Researcher: The target is phosphoglycolate phosphatase from Fibrobacter sp.

Target sequence: MLPELDKVKGIIFDLDGTLYRMRWYMRPFLIIMLFPHIIRLPRFLKIRGRYAGVNLESSAALYQEVVKQLAPIEKKTEETLLHWIDKHFYRAFVDVMFFLRNSRPHLNKTLQMLKRHGIKLAVLSDYDRIPERLDKLKIDKSVFSTMTSSESFGALKPSPVPFKKIASDWNLDPSEVIVIGDREDTDGEGARRAGMHFIHIVENPVKSNKNSMLWKDAIKYLSF

Starting minibinder sequence: SGAEAEEDRRILIIQYRMQKAPTIEAIRRGDSPELVQARKDFLNAIYRAIEANDPQVLLDYLN

Predicted starting complex, target first:
């Protein structure tokens, strides 16, 4: 059961699929923009995904595990693959955000209103470069006290570590925090493990269930 | 819907234009014929999706 909004002191937003609407072209465009490394992208994402929920305690540890597995498959050095992730994967991922701008109606107005009412706001994404990606998306990043990635902790969602760290930095009890995200298995489970509330953003009408709602209904809930 | 289909077509046109420059640069740089042809094939797949007004044409090509 969701708390009354006046009892909410912090909101943690997922980025991908939440602060923008996931579209059919995102993966195809990433593949095209990462040419000639068409097969490397899905291999990278699959290997990285194996560490969902595991706390490796640092970004360096996470990416060392990832490139250790990827390098033999790609027949490249670990250093070459770290460079590819840092310079090529992330450049394409930031650039593709351009196509996804303005896909969440009333987002900036809602975020600004929440901040004016004293609610602490954060972005927590499994992927980094969050300020740059928010700029490409035309999202007002000035409202967020925290813009961080779970990969910077080496603790991909649904690990509760990044969620708990944000609440601790805010000096808030987890019951005063809502996580808003598009995936139950990452955002929802991470919120549950951290003792926080969860709003599940969906794109199609669902039966009237607890915490799943369309973006327009989430906006209504987040109104004073 | 008609508005979503128009937006999808516009987005495909933008990606098509974005991929022209890397293709021209690959030719100027003297990249292998295989790499140049692969870039041309991507351009053509995007173009065919635009022409058909059907993004599935591009998705099918990339699978």
């Amino acid at each position: 059961m969701l708390p009354e909004l006046d009892k909410v002191k912090g909101i943690i937003f997922d980025l991908d699929g939440t602060l923008y609407r996931m579209r059919w072209y995102m993966r195809p465009f990433l593949i095209i923009m990462l040419f000639p490394h068409i097969i490397r992208l899905p291999r990278f994402l699959k290997i990285r995904g194996r560490y969902a929920g595991v706390n490796l305690e640092s970004s360096a540890a996470l990416y060392q595990e990832v490139v250790k597995q990827l390098a033999p498959i790609e027949k490249k050095t670990e250093e070459t693959l770290l460079h590819w992730i840092d310079k090529h994967f992330y450049r394409a991922f930031v650039d593709v955000m351009f196509f996804l701008r303005n896909s969440r109606p009333h987002l900036n107005k809602t975020l600004q209103m929440l901040k004016r009412h004293g609610i602490k706001l954060a972005v927590l994404s499994d992927y980094d470069r969050i300020p740059e990606r928010l700029d490409k998306l035309k999202i007002d990043k000035s409202v967020f006290s925290t813009m961080t990635s779970s990969e910077s902790f080496g603790a991909l969602k649904p690990s509760p570590v990044p969620f708990k760290k944000i609440a601790s930095d805010w000096n808030l009890d987890p019951s005063e925090v809502i996580v808003i995200g598009d995936r139950e298995d990452t955002d929802g489970e991470g919120a549950r493990r951290a003792g926080m509330h969860f709003i599940h953003i969906v794109e199609n009408p669902v039966k009237s269930n607890k915490n799943s709602m369309l973006w327009k209904d989430a906006i209504k809930y987040l109104s004073f | 819907s008609g508005a979503e289909a128009e937006e999808d077509r516009r987005i495909l046109i933008i990606q098509y234009r974005m991929q022209k420059a890397p293709t021209i640069e690959a030719i100027r740089r003297g990249d292998s014929p295989e790499l140049v042809q692969a870039r041309k094939d991507f351009l053509n797949a995007i173009y065919r999706a635009i022409e058909a007004n059907d993004p599935q044409v591009l998705l099918d090509y990339l699978n």

Modeller: All structures and binding effects discussed here are computed, and none has been measured.

Researcher: What does R39I do in the binder's second helix?

Modeller: It is computed to be strongly unfavorable. Binder R39 lies against target F35, and with isoleucine the binder can no longer be placed reliably. A shorter side chain that branches near the backbone may be unable to meet that ring as arginine's long stem does.

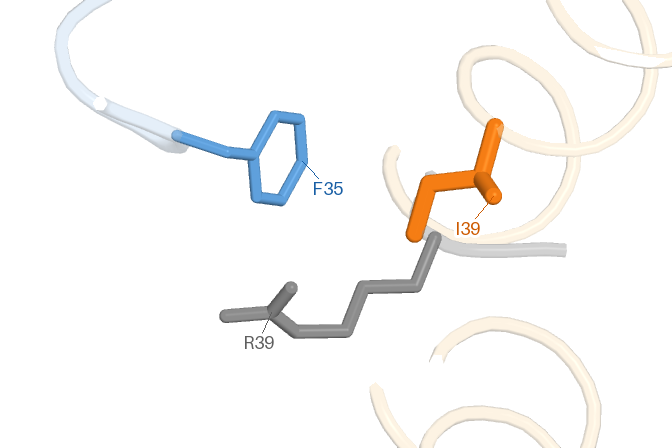
R39I is shown beside target F35, with the old side chain gray, the new one orange and the target's residue blue. Dashes in these pictures mark polar contacts in a single prediction; only those that persist from model to model count as bonds in the text.

Researcher: And D8E, I14T and P55I together?

Modeller: That combination is computed to be very unfavorable. In the starting design, binder D8 forms a salt bridge with target R23, and both touches and hydrogen-bonds to target W24. Binder P55 also meets W24, while binder I14 rests on target F99. The variant has no dependable binding position, and the loss cannot be assigned to any one mutation.

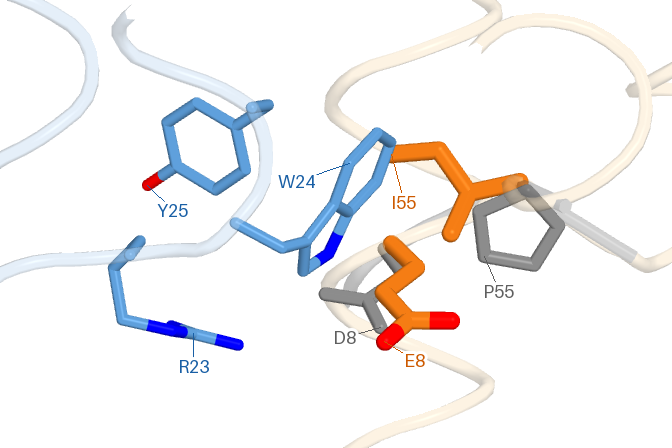
D8E and P55I are shown with target R23, W24 and Y25, with the variant laid onto the earlier design's pose.

Researcher: What about E25R in the first helix, with N63Q at the binder's end?

Modeller: The pair is computed to be favorable and becomes the best design so far, so both mutations carry forward. Neither position holds a steady contact with the target before or after, so the contacts don't explain the gain.

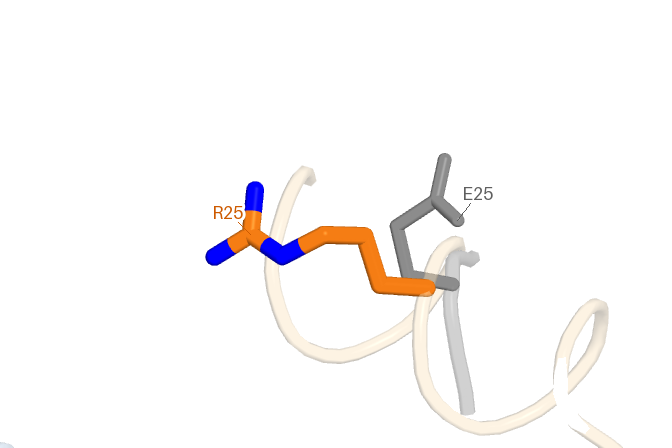
E25R is shown with no target residue close enough to be drawn.

Researcher: How does a variant with E4D, L35Y and L62Y fare?

Modeller: Its effect is computed to be highly unfavorable. Binder E4 had a salt bridge to target R21, binder L35 touched target F35, and binder L62 sat against target P28 and I32. Now the binding arrangement is uncertain. Aspartate may fall short of the arginine, or the tyrosines may crowd spaces that suit leucine.

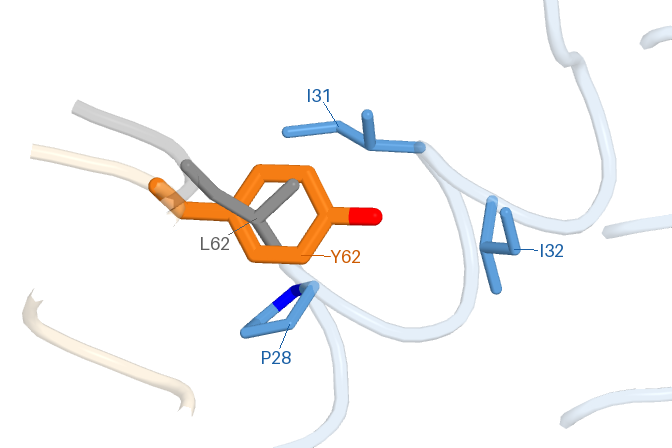
L62Y is shown with target P28, I31 and I32.

Researcher: Suppose the binder takes F42T and P55L.

Modeller: Together they are computed to be strongly unfavorable. Binder F42 lies against target F35 and I38, and binder P55 against target W24, but the variant yields no trustworthy complex. Trading a large hydrophobic ring for a small polar side chain is a plausible cause, though P55L could contribute.

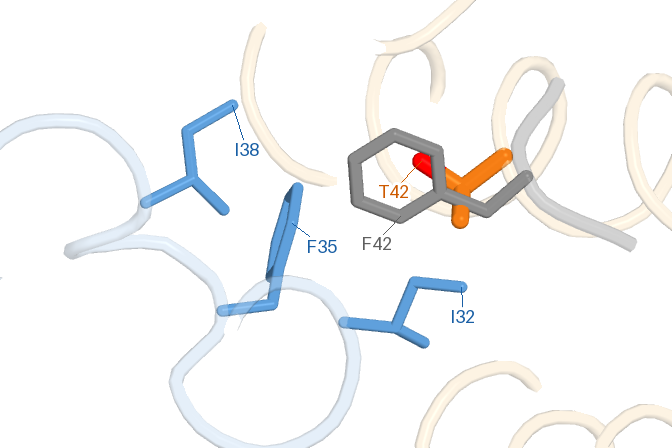
F42T is shown with target I32, F35 and I38.

Researcher: What happens with I11R and L35I?

Modeller: The change is computed to be unfavorable by a wide margin. Binder I11 nestles among target Y25, F29 and F99, and binder L35 meets target F35. After the mutations, the binder has no clear placement. Burying a charge in that aromatic cluster could be costly, but the altered branching at binder position 35 may matter too.

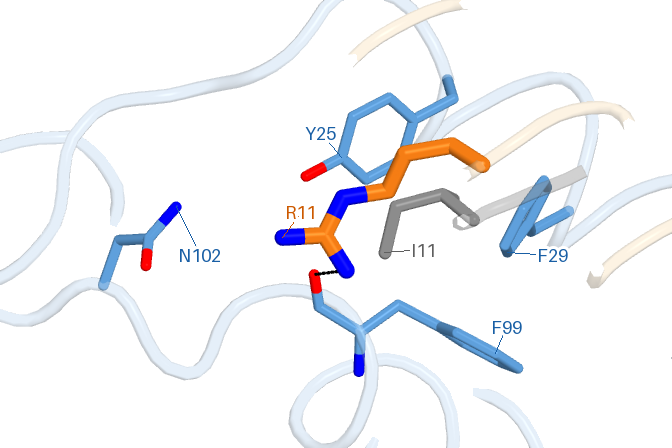
I11R is shown with target Y25, F29, F99 and N102.

Researcher: What does R39W do on its own?

Modeller: Tryptophan there is computed to be very unfavorable. In the best design so far, binder R39 both touches target F35 and hydrogen-bonds to its backbone. The variant's docking is unresolved, perhaps because a broad, rigid ring cannot follow the path of a slender, flexible side chain.

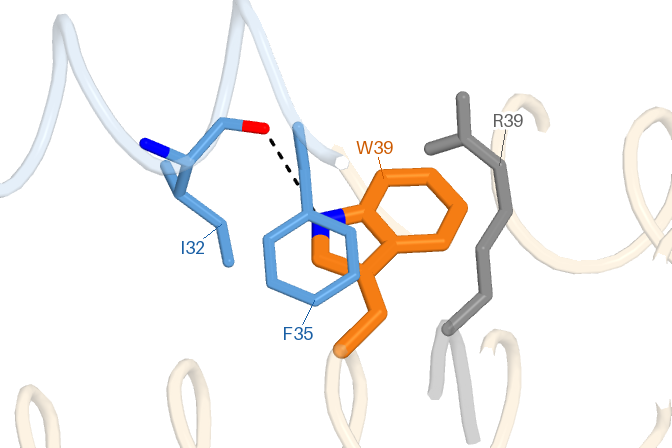
R39W is shown with target I32 and F35.

Researcher: And the combination of D8H, Q19I and L59A?

Modeller: It is computed to be unfavorable. Binder H8 keeps the hydrogen bond and contact with target W24, but lacks the salt bridge to target R23. Binder position 19 lets go of target I32, and the small alanine at 59 no longer reaches target W24 or P28.

The binder also shifts. Its I11 and I14 leave target F99 and gain target W24 and F29, respectively. Its Q15 gains a hydrogen bond to the backbone of target Y25, while its E4 loses the salt bridge to target R21. The losses apparently outweigh the gains, with no single mutation accountable.

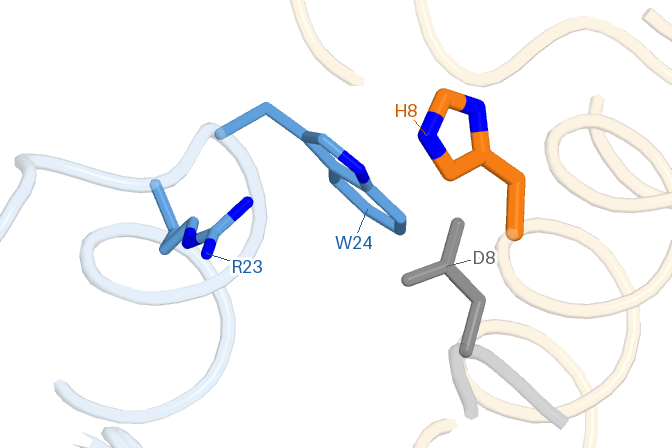
D8H is shown with target R23 and W24.

Researcher: How about R39K, which keeps the positive charge?

Modeller: This mutation is computed to be strongly unfavorable. Arginine's contact and backbone hydrogen bond with target F35 give way to an ill-defined complex. Charge and flexibility evidently aren't sufficient, so the finer shape and chemistry of the side chain's tip probably matter.

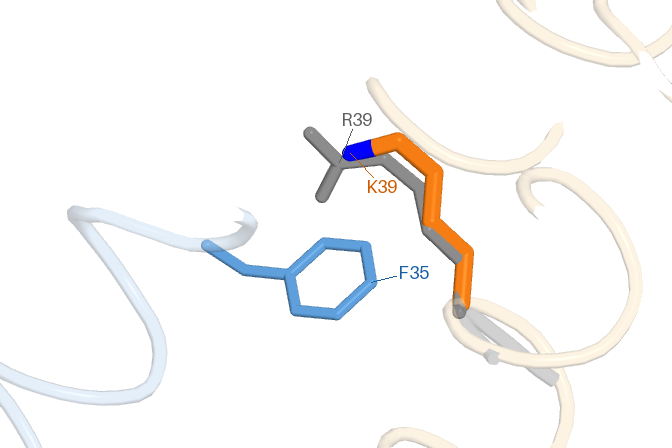
R39K is shown with target F35.

Researcher: What comes of D8V alone, in the first helix?

Modeller: Valine there is computed to be highly unfavorable, and the binder's position becomes doubtful. Its side chain can supply neither aspartate's salt bridge to target R23 nor its hydrogen bond to target W24. The histidine variant kept that hydrogen bond and still docked, which suggests this site needs a polar partner.

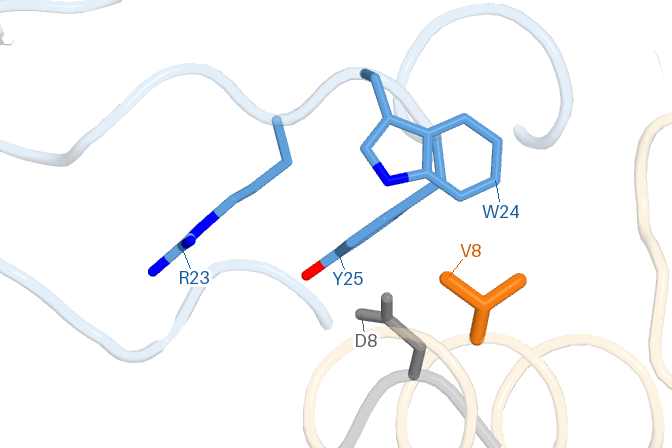
D8V is shown with target R23, W24 and Y25.

Researcher: And Q15V, further along that helix?

Modeller: Q15V is computed to be strongly favorable, and it joins the best design so far. Valine touches target F29 as glutamine did, but the binder settles differently. Binder I14 and M18 now reach F29, and binder I11 gains target W24. In exchange, I11 and I14 leave target F99, and binder D8 loses its salt bridge to target R23. The compact hydrophobic residue may let the helix fit more closely around F29.

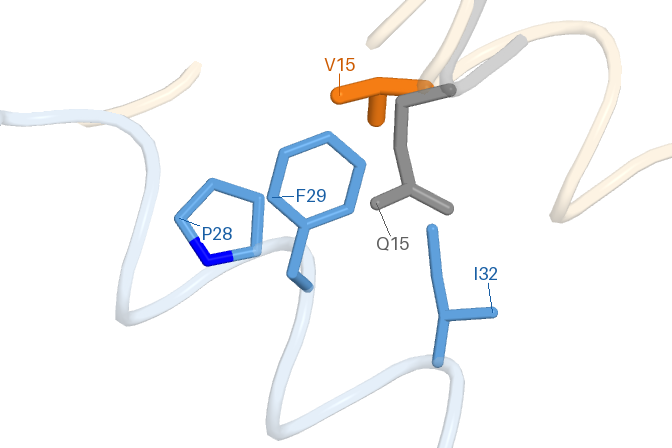
Q15V is shown with target P28, F29 and I32, with the old binder laid onto the new pose.

Researcher: What is the effect of I11M?

Modeller: It is computed to be favorable, so this mutation is kept too. Methionine retains isoleucine's contacts with target W24, Y25 and F29 and also reaches target F99. Its longer, pliable side chain seems to suit the aromatic cluster. Nearby, binder D8 regains its salt bridge to target R23, while binder E7 forms one with R23 and hydrogen-bonds to target Y25.

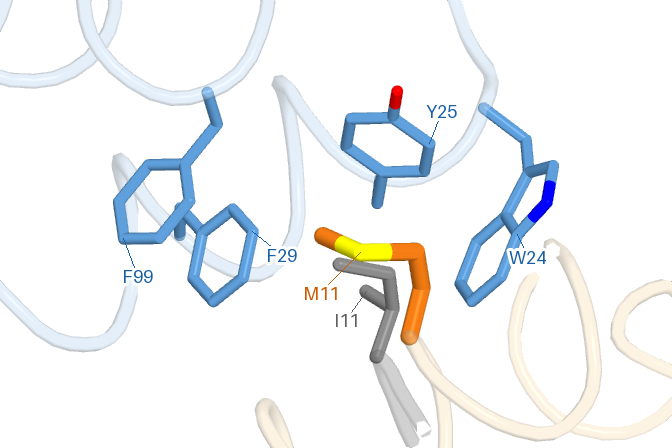
I11M is shown with target W24, Y25, F29 and F99.

Researcher: What about P22Y, also in the first helix?

Modeller: The result is computed to be about neutral, and the mutation is not adopted here. Binder P22 has no steady target contact, whereas tyrosine lies against target I32 and M33, and binder M18 also gains M33. The added contacts bring no clear predicted benefit.

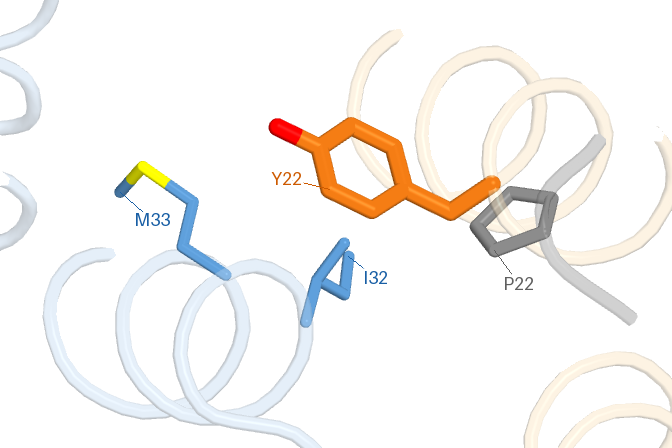
P22Y is shown with target I32 and M33.

Researcher: How do D8I, Q19M and L62F do together?

Modeller: This variant is computed to be very unfavorable, with no reliable bound arrangement. Isoleucine cannot make binder D8's polar bonds to target R23 and W24, which fits the D8V result. However, binder Q19 touched target I32, and binder L62 touched target P28 and I31, so those mutations may share the responsibility.

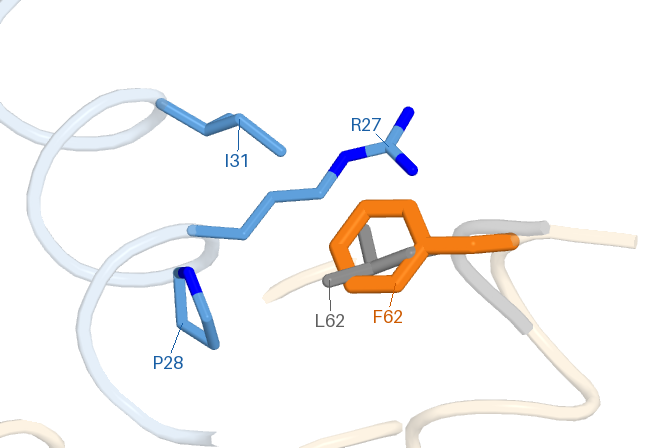
L62F is shown with target R27, P28 and I31, with the variant laid onto the earlier design's pose.

Researcher: And E7Y with P55R?

Modeller: These are computed to be unfavorable as a pair. Binder Y7 keeps the hydrogen bond to target Y25 and lies against its ring, but gives up the salt bridge to target R23. Binder R55 touches target W24 as proline did. The salt bridges from binder E4 to target R21 and binder D8 to R23 also disappear, as does binder M11's contact with target F99. Removing an acid and adding a base may suit this arginine-bearing loop poorly.

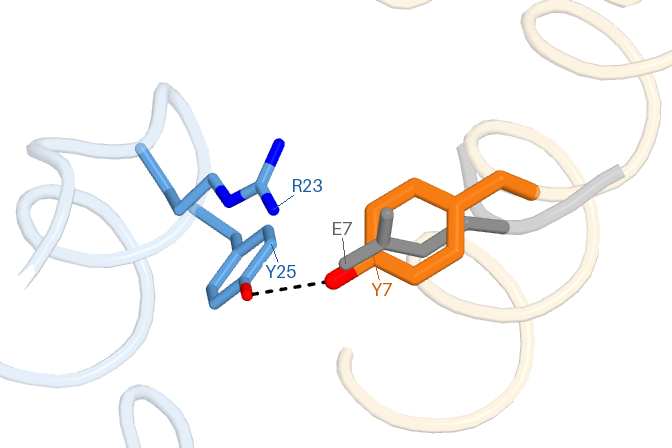
E7Y is shown with target R23 and Y25.

Researcher: What does F42H do in the second helix?

Modeller: Histidine is computed to be strongly unfavorable there. In the best design so far, binder F42 spans target P28, I31, I32 and F35, while histidine keeps only F35. A smaller, more polar ring appears to be a poor cover for this hydrophobic surface.

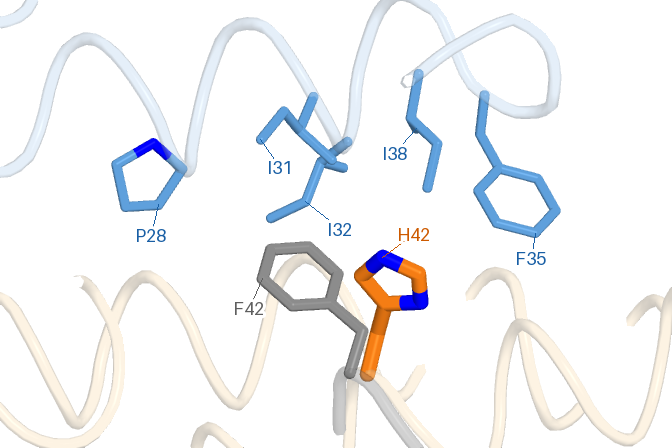
F42H is shown with target P28, I31, I32, F35 and I38.

Researcher: And F42N at the same position?

Modeller: It is computed to be highly unfavorable. Of the surface phenylalanine covered, asparagine only grazes target F35. Binder L59 gains target P28, but binder M11 and I14 lose target F29, and binder E4 loses its salt bridge to target R21. Along with the histidine and threonine variants, this suggests that position 42 needs hydrophobic bulk.

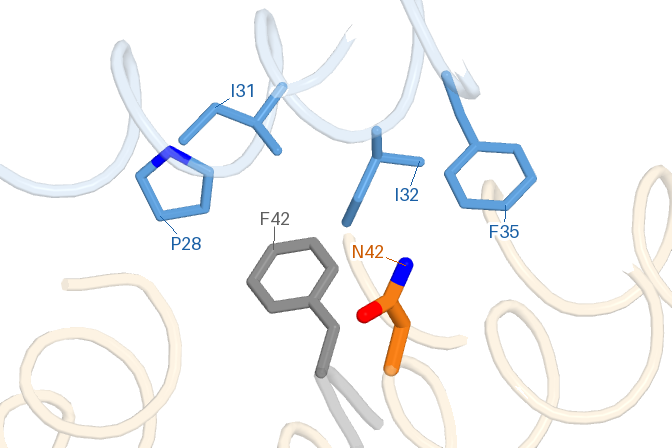
F42N is shown with target P28, I31, I32 and F35.

Researcher: What happens with V15Q, P22Y and R39M combined?

Modeller: The combination is computed to be favorable, and all three mutations are kept. Binder V15 touched target P28 and F29. The restored glutamine meets target W24, F29 and I32 and hydrogen-bonds to the backbone of target Y25. Binder Y22 reaches target I32, which proline did not, and binder M39 maintains arginine's contact with target F35. Elsewhere, binder E7, I14 and M18 gain contact with target Y25, F99 and M33, respectively, while binder F42 loses target P28.

No single mutation can take the credit. Valine had been strongly favored over glutamine and P22Y alone was neutral, so these effects probably depend on the surrounding sequence.

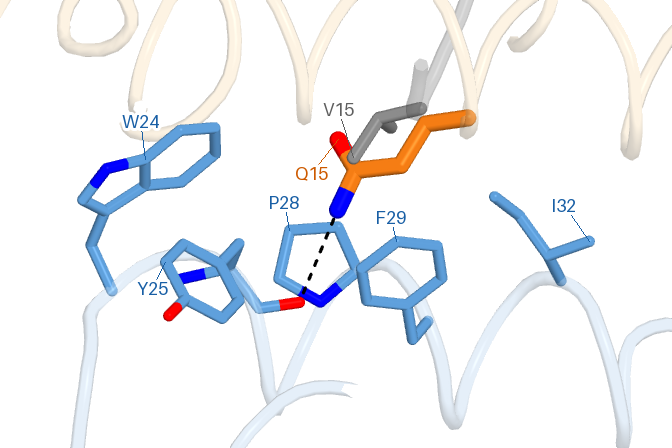
V15Q is shown with target W24, Y25, P28, F29 and I32.

Researcher: Which design is best overall?

Modeller: That last variant, which carries I11M, P22Y, E25R, R39M and N63Q, with position 15 back at glutamine. It is computed to be much more favorable than the starting design, and its interface is predicted with confidence.

Final sequence: SGAEAEEDRRMLIIQYRMQKAYTIRAIRRGDSPELVQAMKDFLNAIYRAIEANDPQVLLDYLQ

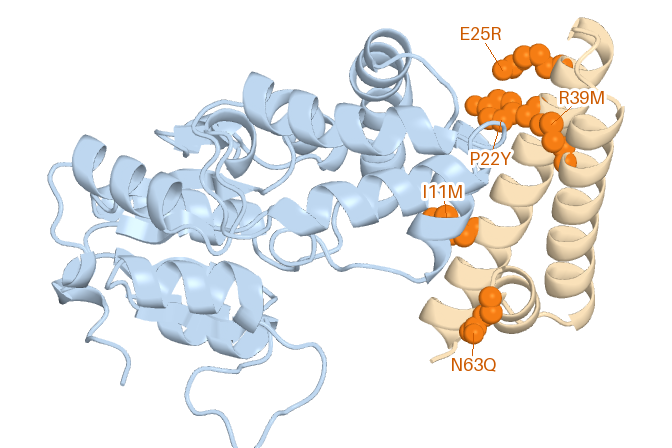
The whole final complex is shown with the target pale blue, the binder pale orange and the side chains that differ from the start as orange spheres.

Researcher: What does this target want from a binder?

Modeller: The predictions favor broad hydrophobic coverage with polar partners at one edge. That coverage comes from binder M11 among target W24, Y25 and F29, binder I14 and M18 around target F29, and binder F42 across target I31, I32 and F35. Binder L12, P55 and L59 flank target W24, and binder L58 and L62 cover target P28, although none was changed alone.

At the edge, the predictions favor acids at binder positions 4, 7 and 8, facing target R21 and R23, with position 8 also hydrogen-bonding to target W24. Binder position 15 can take valine or glutamine, depending on context. Beside target F35, binder position 39 accepts arginine or, in the final combination, methionine.

The predictions argue against smaller polar residues at binder position 42, branched hydrophobic residues at 8, and isoleucine, tryptophan or lysine at 39. With less certainty, since these came with other mutations, they also discourage a charge at 11 and tyrosine or phenylalanine at 62.